# Designing a nanobody against a Peregrinibacteria esterase

The target is an esterase from Candidatus Peregrinibacteria.

Target sequence: MPTVFVFHGVGGHSKENWFPWLKDALGQEGYDVVVPDFPNPNHPVLSEWSDCFRQYDTLIDEHTVFVGHSLGGAFALRLLERMPRPIHACFLVASVCGVMGNQFDPEMKTFTEHPFDWETIRKKVKHISVVHSDNDPYIKLSQAEALAKNLGTTVTLVRGGGHLSASAGYTEFPLLLEQITATA

Starting nanobody, numbered sequentially along its chain: QVQLQESGGGLEQAGDSLRLSCAASGLISSIKMAGWFRQAPGKEREFVAYIFLSGSITYYTNSVKGRFTISRDNAKNTVYLQMNSLKPEDTAVYYCARTEYYVSGYRPDDYDYWGQGTQVTVSS

All structures and binding effects here are model predictions, and experiments might show something different.

## Step 1: D109E

Asp109, in the binder's CDR3 loop, only grazes the target's Arg159. On this prediction, lengthening it to glutamate would make binding no different. Glu109 keeps the negative charge but finds no lasting partner, which suggests a position too peripheral for the extra reach to matter. Asp109 stays.

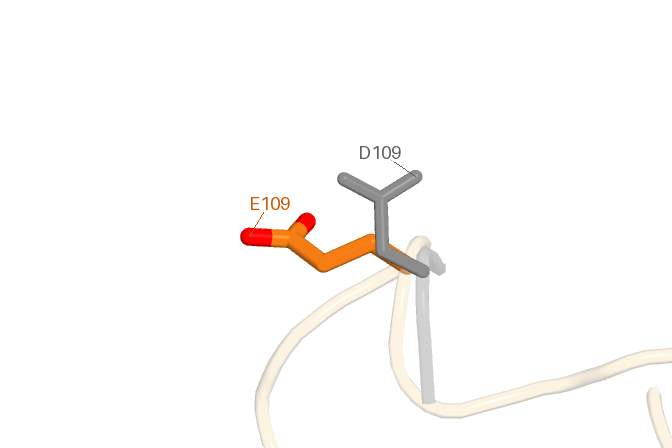
Close-up of D109E, with the old side chain gray and the new one orange; target residues, blue in these views, are too distant to appear here. The close-ups each come from a single predicted structure, whose polar contacts are dashed; only those that persist from model to model count as bonds in the text.

## Step 2: F52L

The binder's Phe52, in CDR2, rests against Pro174, Leu175 and Glu178 on a target helix. Under F52L, predicted affinity goes up. Leu52 keeps Leu175 and Glu178 but leaves Pro174, while the binder's Ser54 and the backbone of Gly55 gain hydrogen bonds to Glu178. A smaller hydrophobic side chain may let the loop settle closer to the helix. The replacement is carried forward.

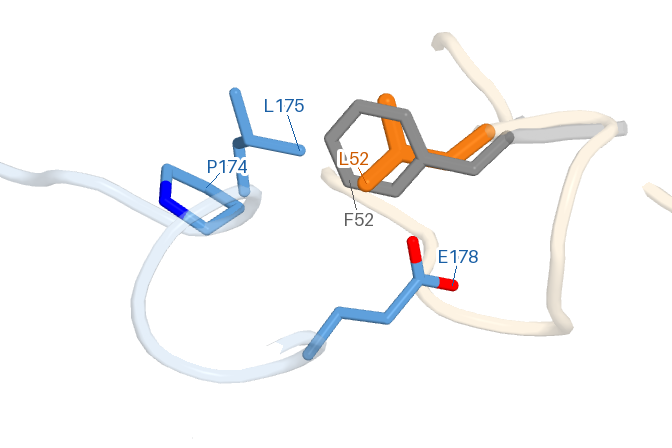
F52L beside the target's Pro174, Leu175 and Glu178.

## Step 3: Y50H

Tyr50, also in the binder's CDR2, makes only slight contact with the target's Pro174. With Y50H, the modelled complex seems far more loosely bound. No reliable pose emerges, so new contacts cannot be read. Losing such a light contact hardly explains the effect; perhaps tyrosine supports the binding loops in a way the smaller, more polar histidine cannot. Tyr50 is retained.

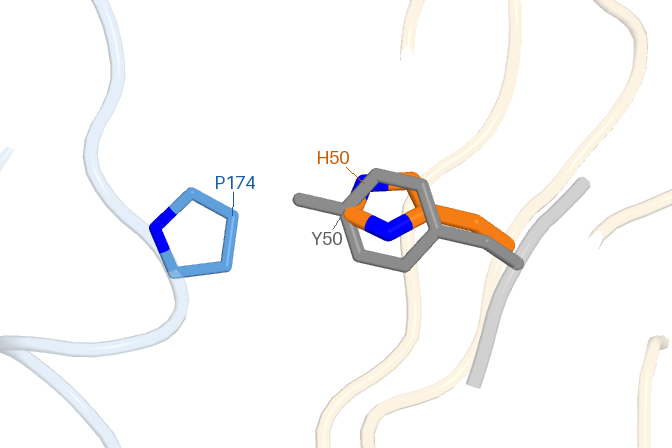
Y50H with the target's Pro174.

## Step 4: V103I

The binder's Val103, in CDR3, brushes the target's Arg159 and Tyr170. V103I yields a binder predicted to grip the target less firmly than the best design so far. Ile103 brushes the same residues and also Val158, without packing well against any. The contacts give no clear cause, though the extra carbon may be awkward to accommodate. Valine stays.

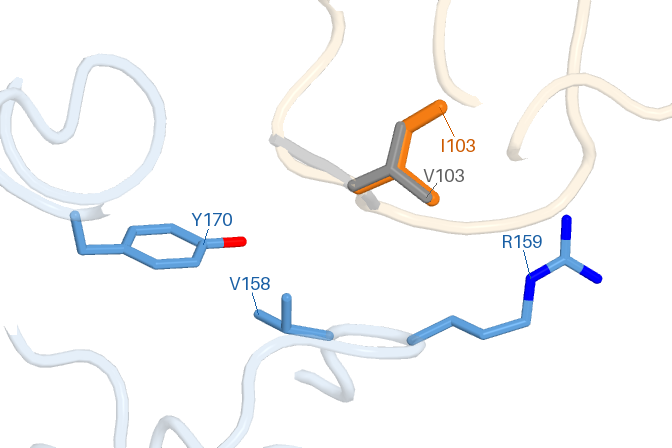
V103I among the target's Val158, Arg159 and Tyr170.

## Step 5: I57T

Ile57, in the binder's CDR2, lies against the target's Pro174 and Glu178. I57T improves predicted binding. Thr57 preserves both contacts and adds hydrogen bonds to Glu178 from its backbone and its side chain. Threonine is branched like isoleucine but carries a hydroxyl, which probably suits a neighbouring carboxylate better than plain hydrocarbon does. The design now carries Thr57.

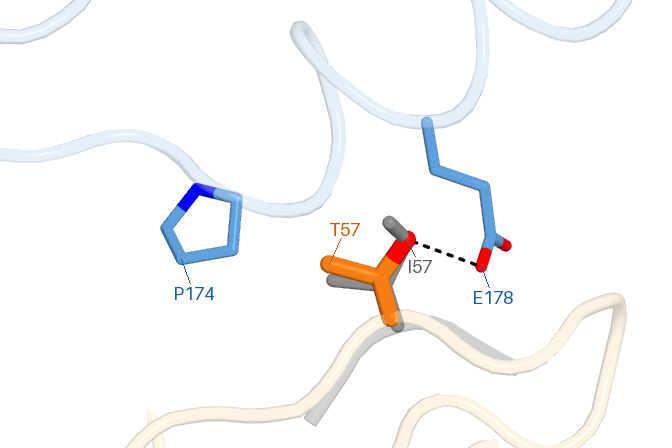
I57T next to the target's Pro174 and Glu178.

## Step 6: Y50E

In the best design so far, the binder's Tyr50 packs against the target's Pro174. On this prediction, Y50E would make binding much weaker. The variant has no dependable pose. Glutamate removes the aromatic ring and brings negative charge toward a surface that already carries Glu172 and Glu178, and either change could contribute. The replacement is dropped.

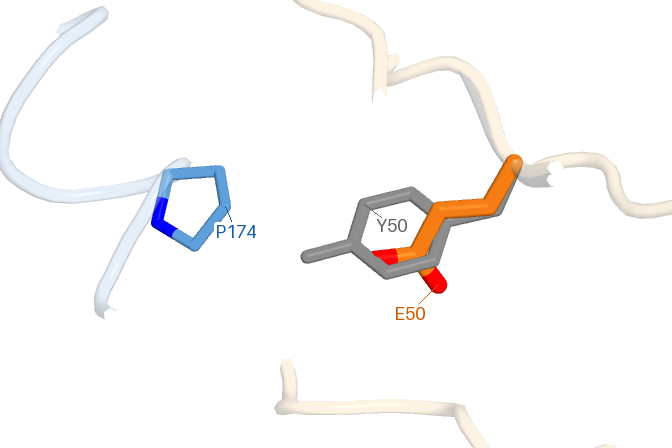
Y50E laid onto the earlier design's pose, with the target's Pro174.

## Step 7: S56G

The binder's Ser56, in CDR2, hydrogen-bonds to the target's Glu178 through its backbone. Under S56G, computed affinity goes up. Gly56 keeps that bond, while the one from the binder's Ser54 to Glu178 disappears, so the contacts do not account for the gain. Glycine allows backbone angles that other residues find costly, and it may ease the turn around Glu178. Gly56 is adopted.

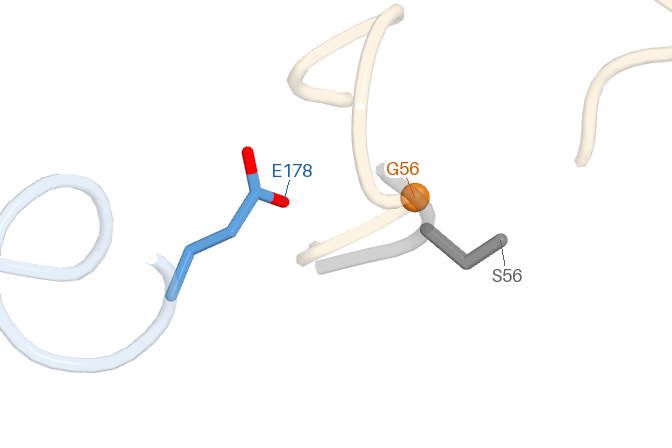
S56G near the target's Glu178.

## Step 8: T57V

The binder's Thr57 touches the target's Pro174 and Glu178, bonding to the latter through both backbone and hydroxyl. With T57V, the predicted complex seems more loosely bound. Val57 retains the packing and the backbone bond but loses the side-chain bond. Valine has nearly the shape of threonine, with a methyl in place of the hydroxyl, so this comparison points to the hydroxyl as the useful feature. Thr57 remains.

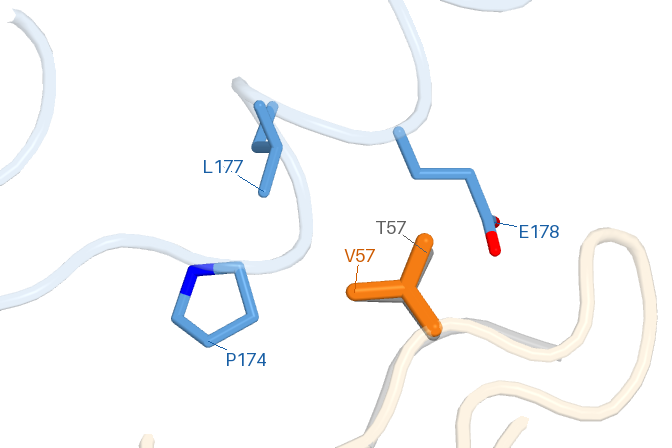
T57V with the target's Pro174, Leu177 and Glu178.

## Step 9: Y101M

Tyr101, in the binder's CDR3, leans on the target's Arg159. Y101M yields a binder expected to grip about as firmly as the best design so far. Met101 still meets Arg159 and also reaches Leu157 on a target strand. Apparently the aromatic ring is dispensable, and the added contact brings no net benefit. The design keeps tyrosine.

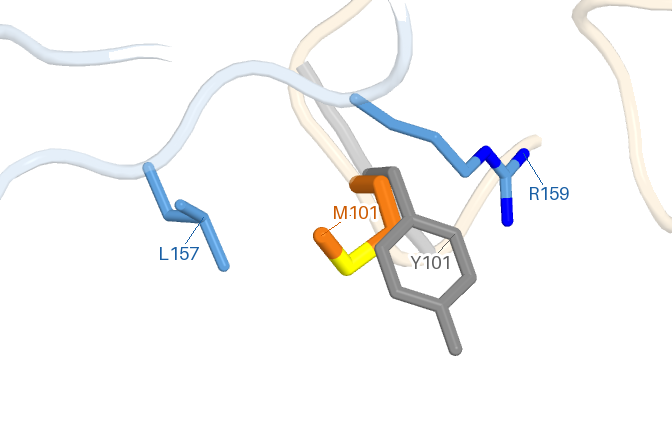
Y101M alongside the target's Leu157 and Arg159.

## Step 10: I28T+S104N

The binder's Ile28, in CDR1, has no persistent contact with the target. Its Ser104, in CDR3, packs against the target's Tyr170 and bonds to it through the backbone. Together, I28T+S104N improve predicted binding.

Thr28 likewise stays clear of the target. Asn104 preserves the Tyr170 contacts and adds a hydrogen bond to the backbone of the target's Gly169, plausibly because its amide reaches farther than serine's hydroxyl. That bond could explain the gain, but neither replacement is tested alone, so the credit cannot be assigned. Both are carried forward.

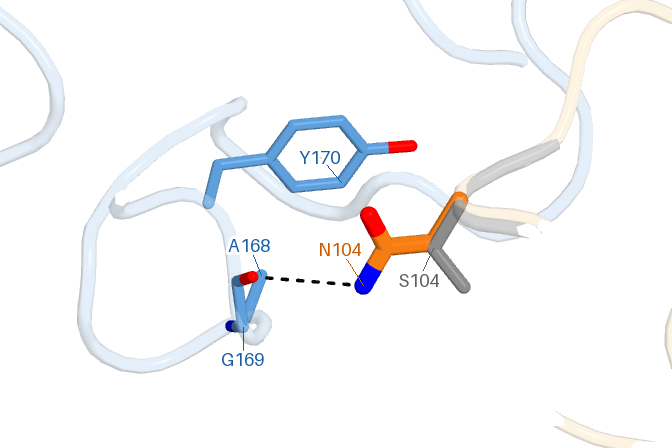
S104N beside the target's Ala168, Gly169 and Tyr170.

## Step 11: L52F

The binder's Leu52 sits against the target's Leu175 and Glu178. On this prediction, restoring phenylalanine would make binding weaker. Phe52 regains Pro174, but the binder's Thr57 loses its own contact with that proline. The larger ring seems to compete with a neighbour for the same surface. This agrees with step 2, now in a different sequence background, and Leu52 stays.

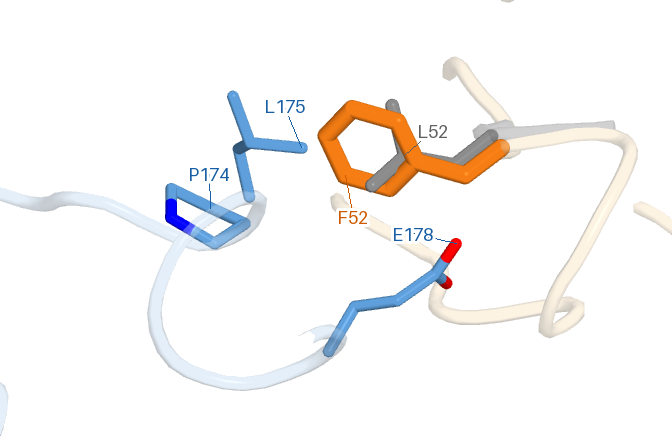
L52F against the target's Pro174, Leu175 and Glu178.

## Step 12: Y101A

Here the binder's Tyr101, which contacts the target's Arg159, is cut back to a methyl group. Under Y101A, predicted affinity holds roughly steady. Ala101 still touches Arg159, suggesting that whatever this position contributes comes from atoms near the backbone. With no clear gain, Tyr101 is kept.

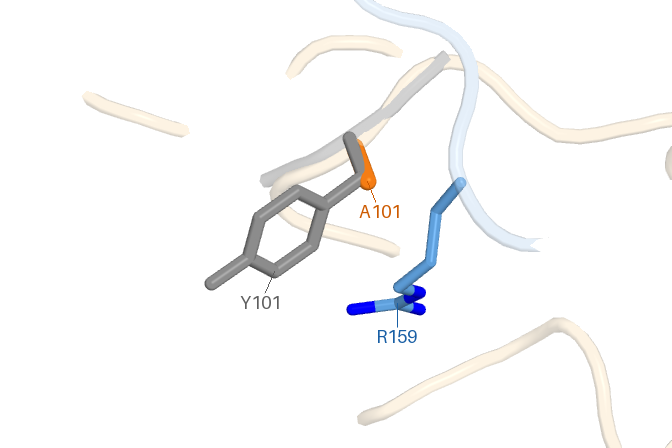
Y101A with the target's Arg159.

## Step 13: Y50W

The binder's Tyr50 is at this point only lightly in touch with the target's Pro174. With Y50W, the modelled complex seems more loosely bound. Trp50 packs against Pro174 and the binder's Ser54 regains its bond to Glu178, but the binder's Tyr59 loses its contact with the proline.

The penalty is milder than with histidine or glutamate. A large aromatic ring may therefore be needed here, with tryptophan bulky enough to disturb its neighbours. Tyr50 stays.

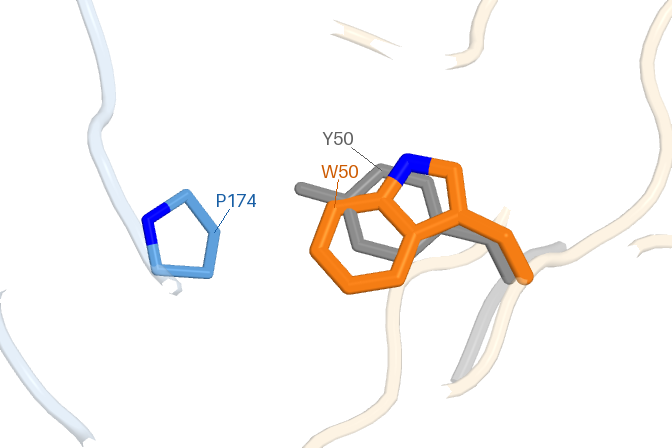
Y50W near the target's Pro174.

## Step 14: Y102W

Tyr102, in the binder's CDR3, covers the target's Thr156, Val158 and Leu175, and its backbone hydrogen-bonds to that of Arg159. Y102W yields a binder predicted to hold on about as firmly as the best design so far. Trp102 trades Thr156 for Leu157 and keeps the other contacts, while the bond from the binder's Ser54 to Glu178 appears. Either large ring seems able to cover this mostly hydrophobic patch between strand and helix. Tyrosine is retained.

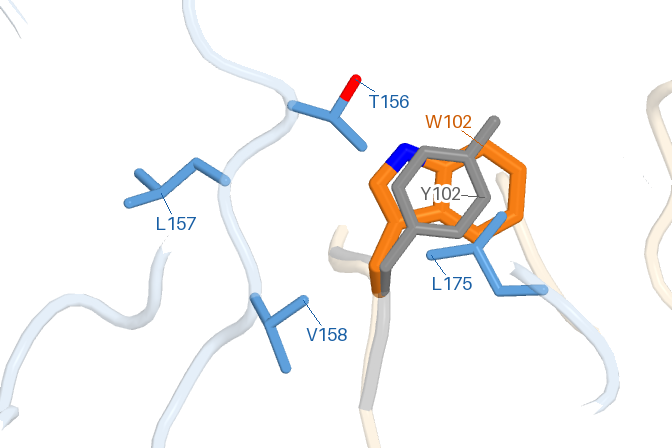
Y102W over the target's Thr156, Leu157, Val158 and Leu175.

## Step 15: Y106K

The binder's Tyr106, in CDR3, has no stable partner on the target. Y106K improves predicted binding. Lys106 forms a salt bridge with Glu172 in a target loop, and the binder's Ser54 bonds to Glu178. The salt bridge is the likelier cause, since the Ser54 bond also appears in steps 13 and 14 without a gain. A long, positively charged side chain can reach a carboxylate that tyrosine leaves alone. Lys106 joins the design.

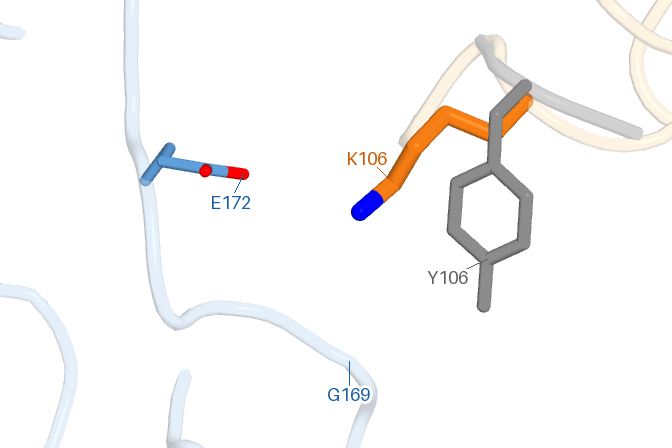
Y106K with the target's Gly169 and Glu172.

## Step 16: T57K

The binder's Thr57 packs against the target's Pro174 and Glu178 and hydrogen-bonds to the glutamate through backbone and side chain. On this prediction, T57K would make binding weaker. Lys57 forms a salt bridge with the target's Glu29, lies along Leu177 and Glu178, and keeps the backbone bond. However, the Pro174 contact and the side-chain bond to Glu178 are lost, as is the bond from the binder's Ser54. The new charge pair apparently cannot repay the loss of threonine's close fit, so Thr57 stays.

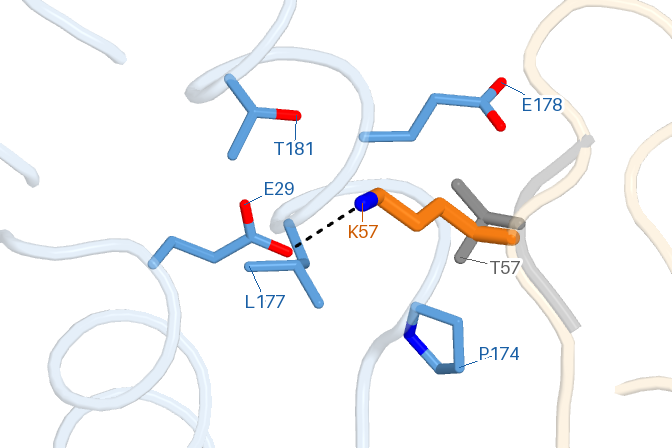
T57K among the target's Glu29, Pro174, Leu177, Glu178 and Thr181.

## Step 17: Y101L

The binder's Tyr101 still rests on the target's Arg159. Under Y101L, computed affinity is about unchanged. Leu101 keeps that contact, and the bond from the binder's Ser54 to Glu178 drops out at no evident cost. Tyrosine, methionine, alanine and leucine all perform similarly, so side-chain size seems to matter little here. Tyr101 remains.

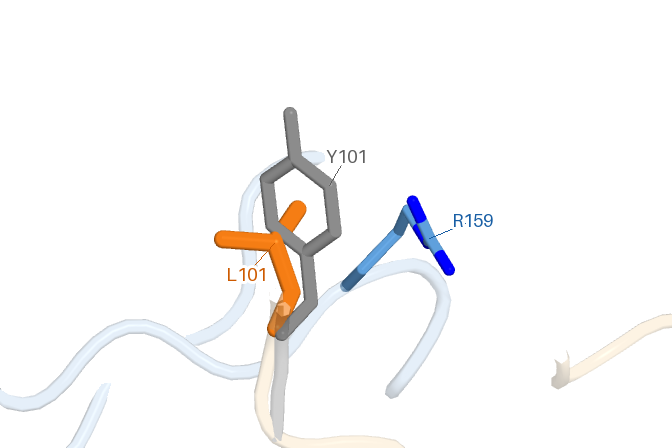
Y101L beside the target's Arg159.

## Step 18: T57D+Y102L

The binder's Thr57 contacts the target's Pro174 and hydrogen-bonds to Glu178. Its Tyr102 spans the target's Thr156, Val158 and Leu175 and pairs with the backbone of Arg159. With T57D+Y102L, the predicted complex seems far more loosely bound.

Asp57 keeps the backbone bond and packing with Glu178, but loses Pro174 and the side-chain bond, and places its negative charge beside the glutamate's. Leu102 keeps the backbone pairing and Leu175 but leaves Thr156 and Val158. Charge repulsion and reduced hydrophobic cover are both plausible causes, and this pair cannot separate them. Neither replacement is kept.

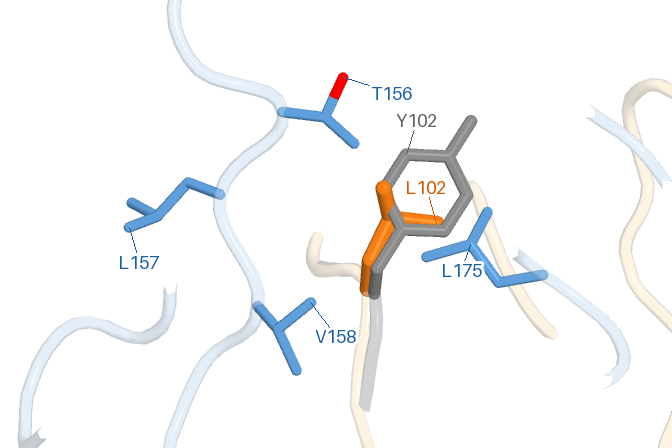
Y102L with the target's Thr156, Leu157, Val158 and Leu175.

## The resulting design

The best design overall comes from step 15 and carries I28T+F52L+S56G+I57T+S104N+Y106K. It is predicted to bind far better than the starting nanobody, with a confidently modelled interface.

Final sequence: QVQLQESGGGLEQAGDSLRLSCAASGLTSSIKMAGWFRQAPGKEREFVAYILLSGGTTYYTNSVKGRFTISRDNAKNTVYLQMNSLKPEDTAVYYCARTEYYVNGKRPDDYDYWGQGTQVTVSS

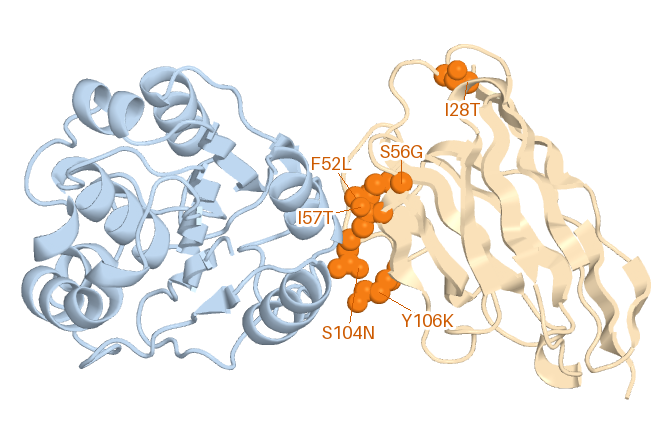
The whole final complex, with the target pale blue, the binder pale orange and the side chains that differ from the start as orange spheres.

## What this target wants from a binder

At the target helix bearing Pro174, Leu175 and Glu178, the predictions favor a compact CDR2 rich in hydrogen-bond donors. The binder's Ser54, Gly55, Gly56 and Thr57 all bond to Glu178, although the Ser54 bond comes and goes. The preferred residues are tyrosine at 50, leucine at 52, glycine at 56 and, for its small size and hydroxyl, threonine at 57.

Along the target's strand and loops, the modelled interface rests mainly on CDR3. The binder's Thr99, Asp110 backbone and Asp112 hold the target's Arg159, though these positions are never varied. Binder position 102 accepts either tyrosine or tryptophan, while 101 tolerates every side chain tried. The target's Glu172 takes a hydrogen bond from the binder's Tyr59 and favors a positive partner, lysine, at 106. The binder's Asn104 reaches the target's Gly169 backbone, but its predicted benefit is seen only together with Thr28.

The predictions argue against extra bulk at binder positions 50, 52 and 103, against histidine or glutamate at 50, and against isoleucine, valine or lysine at 57. They also disfavor combining an acid at 57, next to the target's Glu178, with the smaller leucine at 102.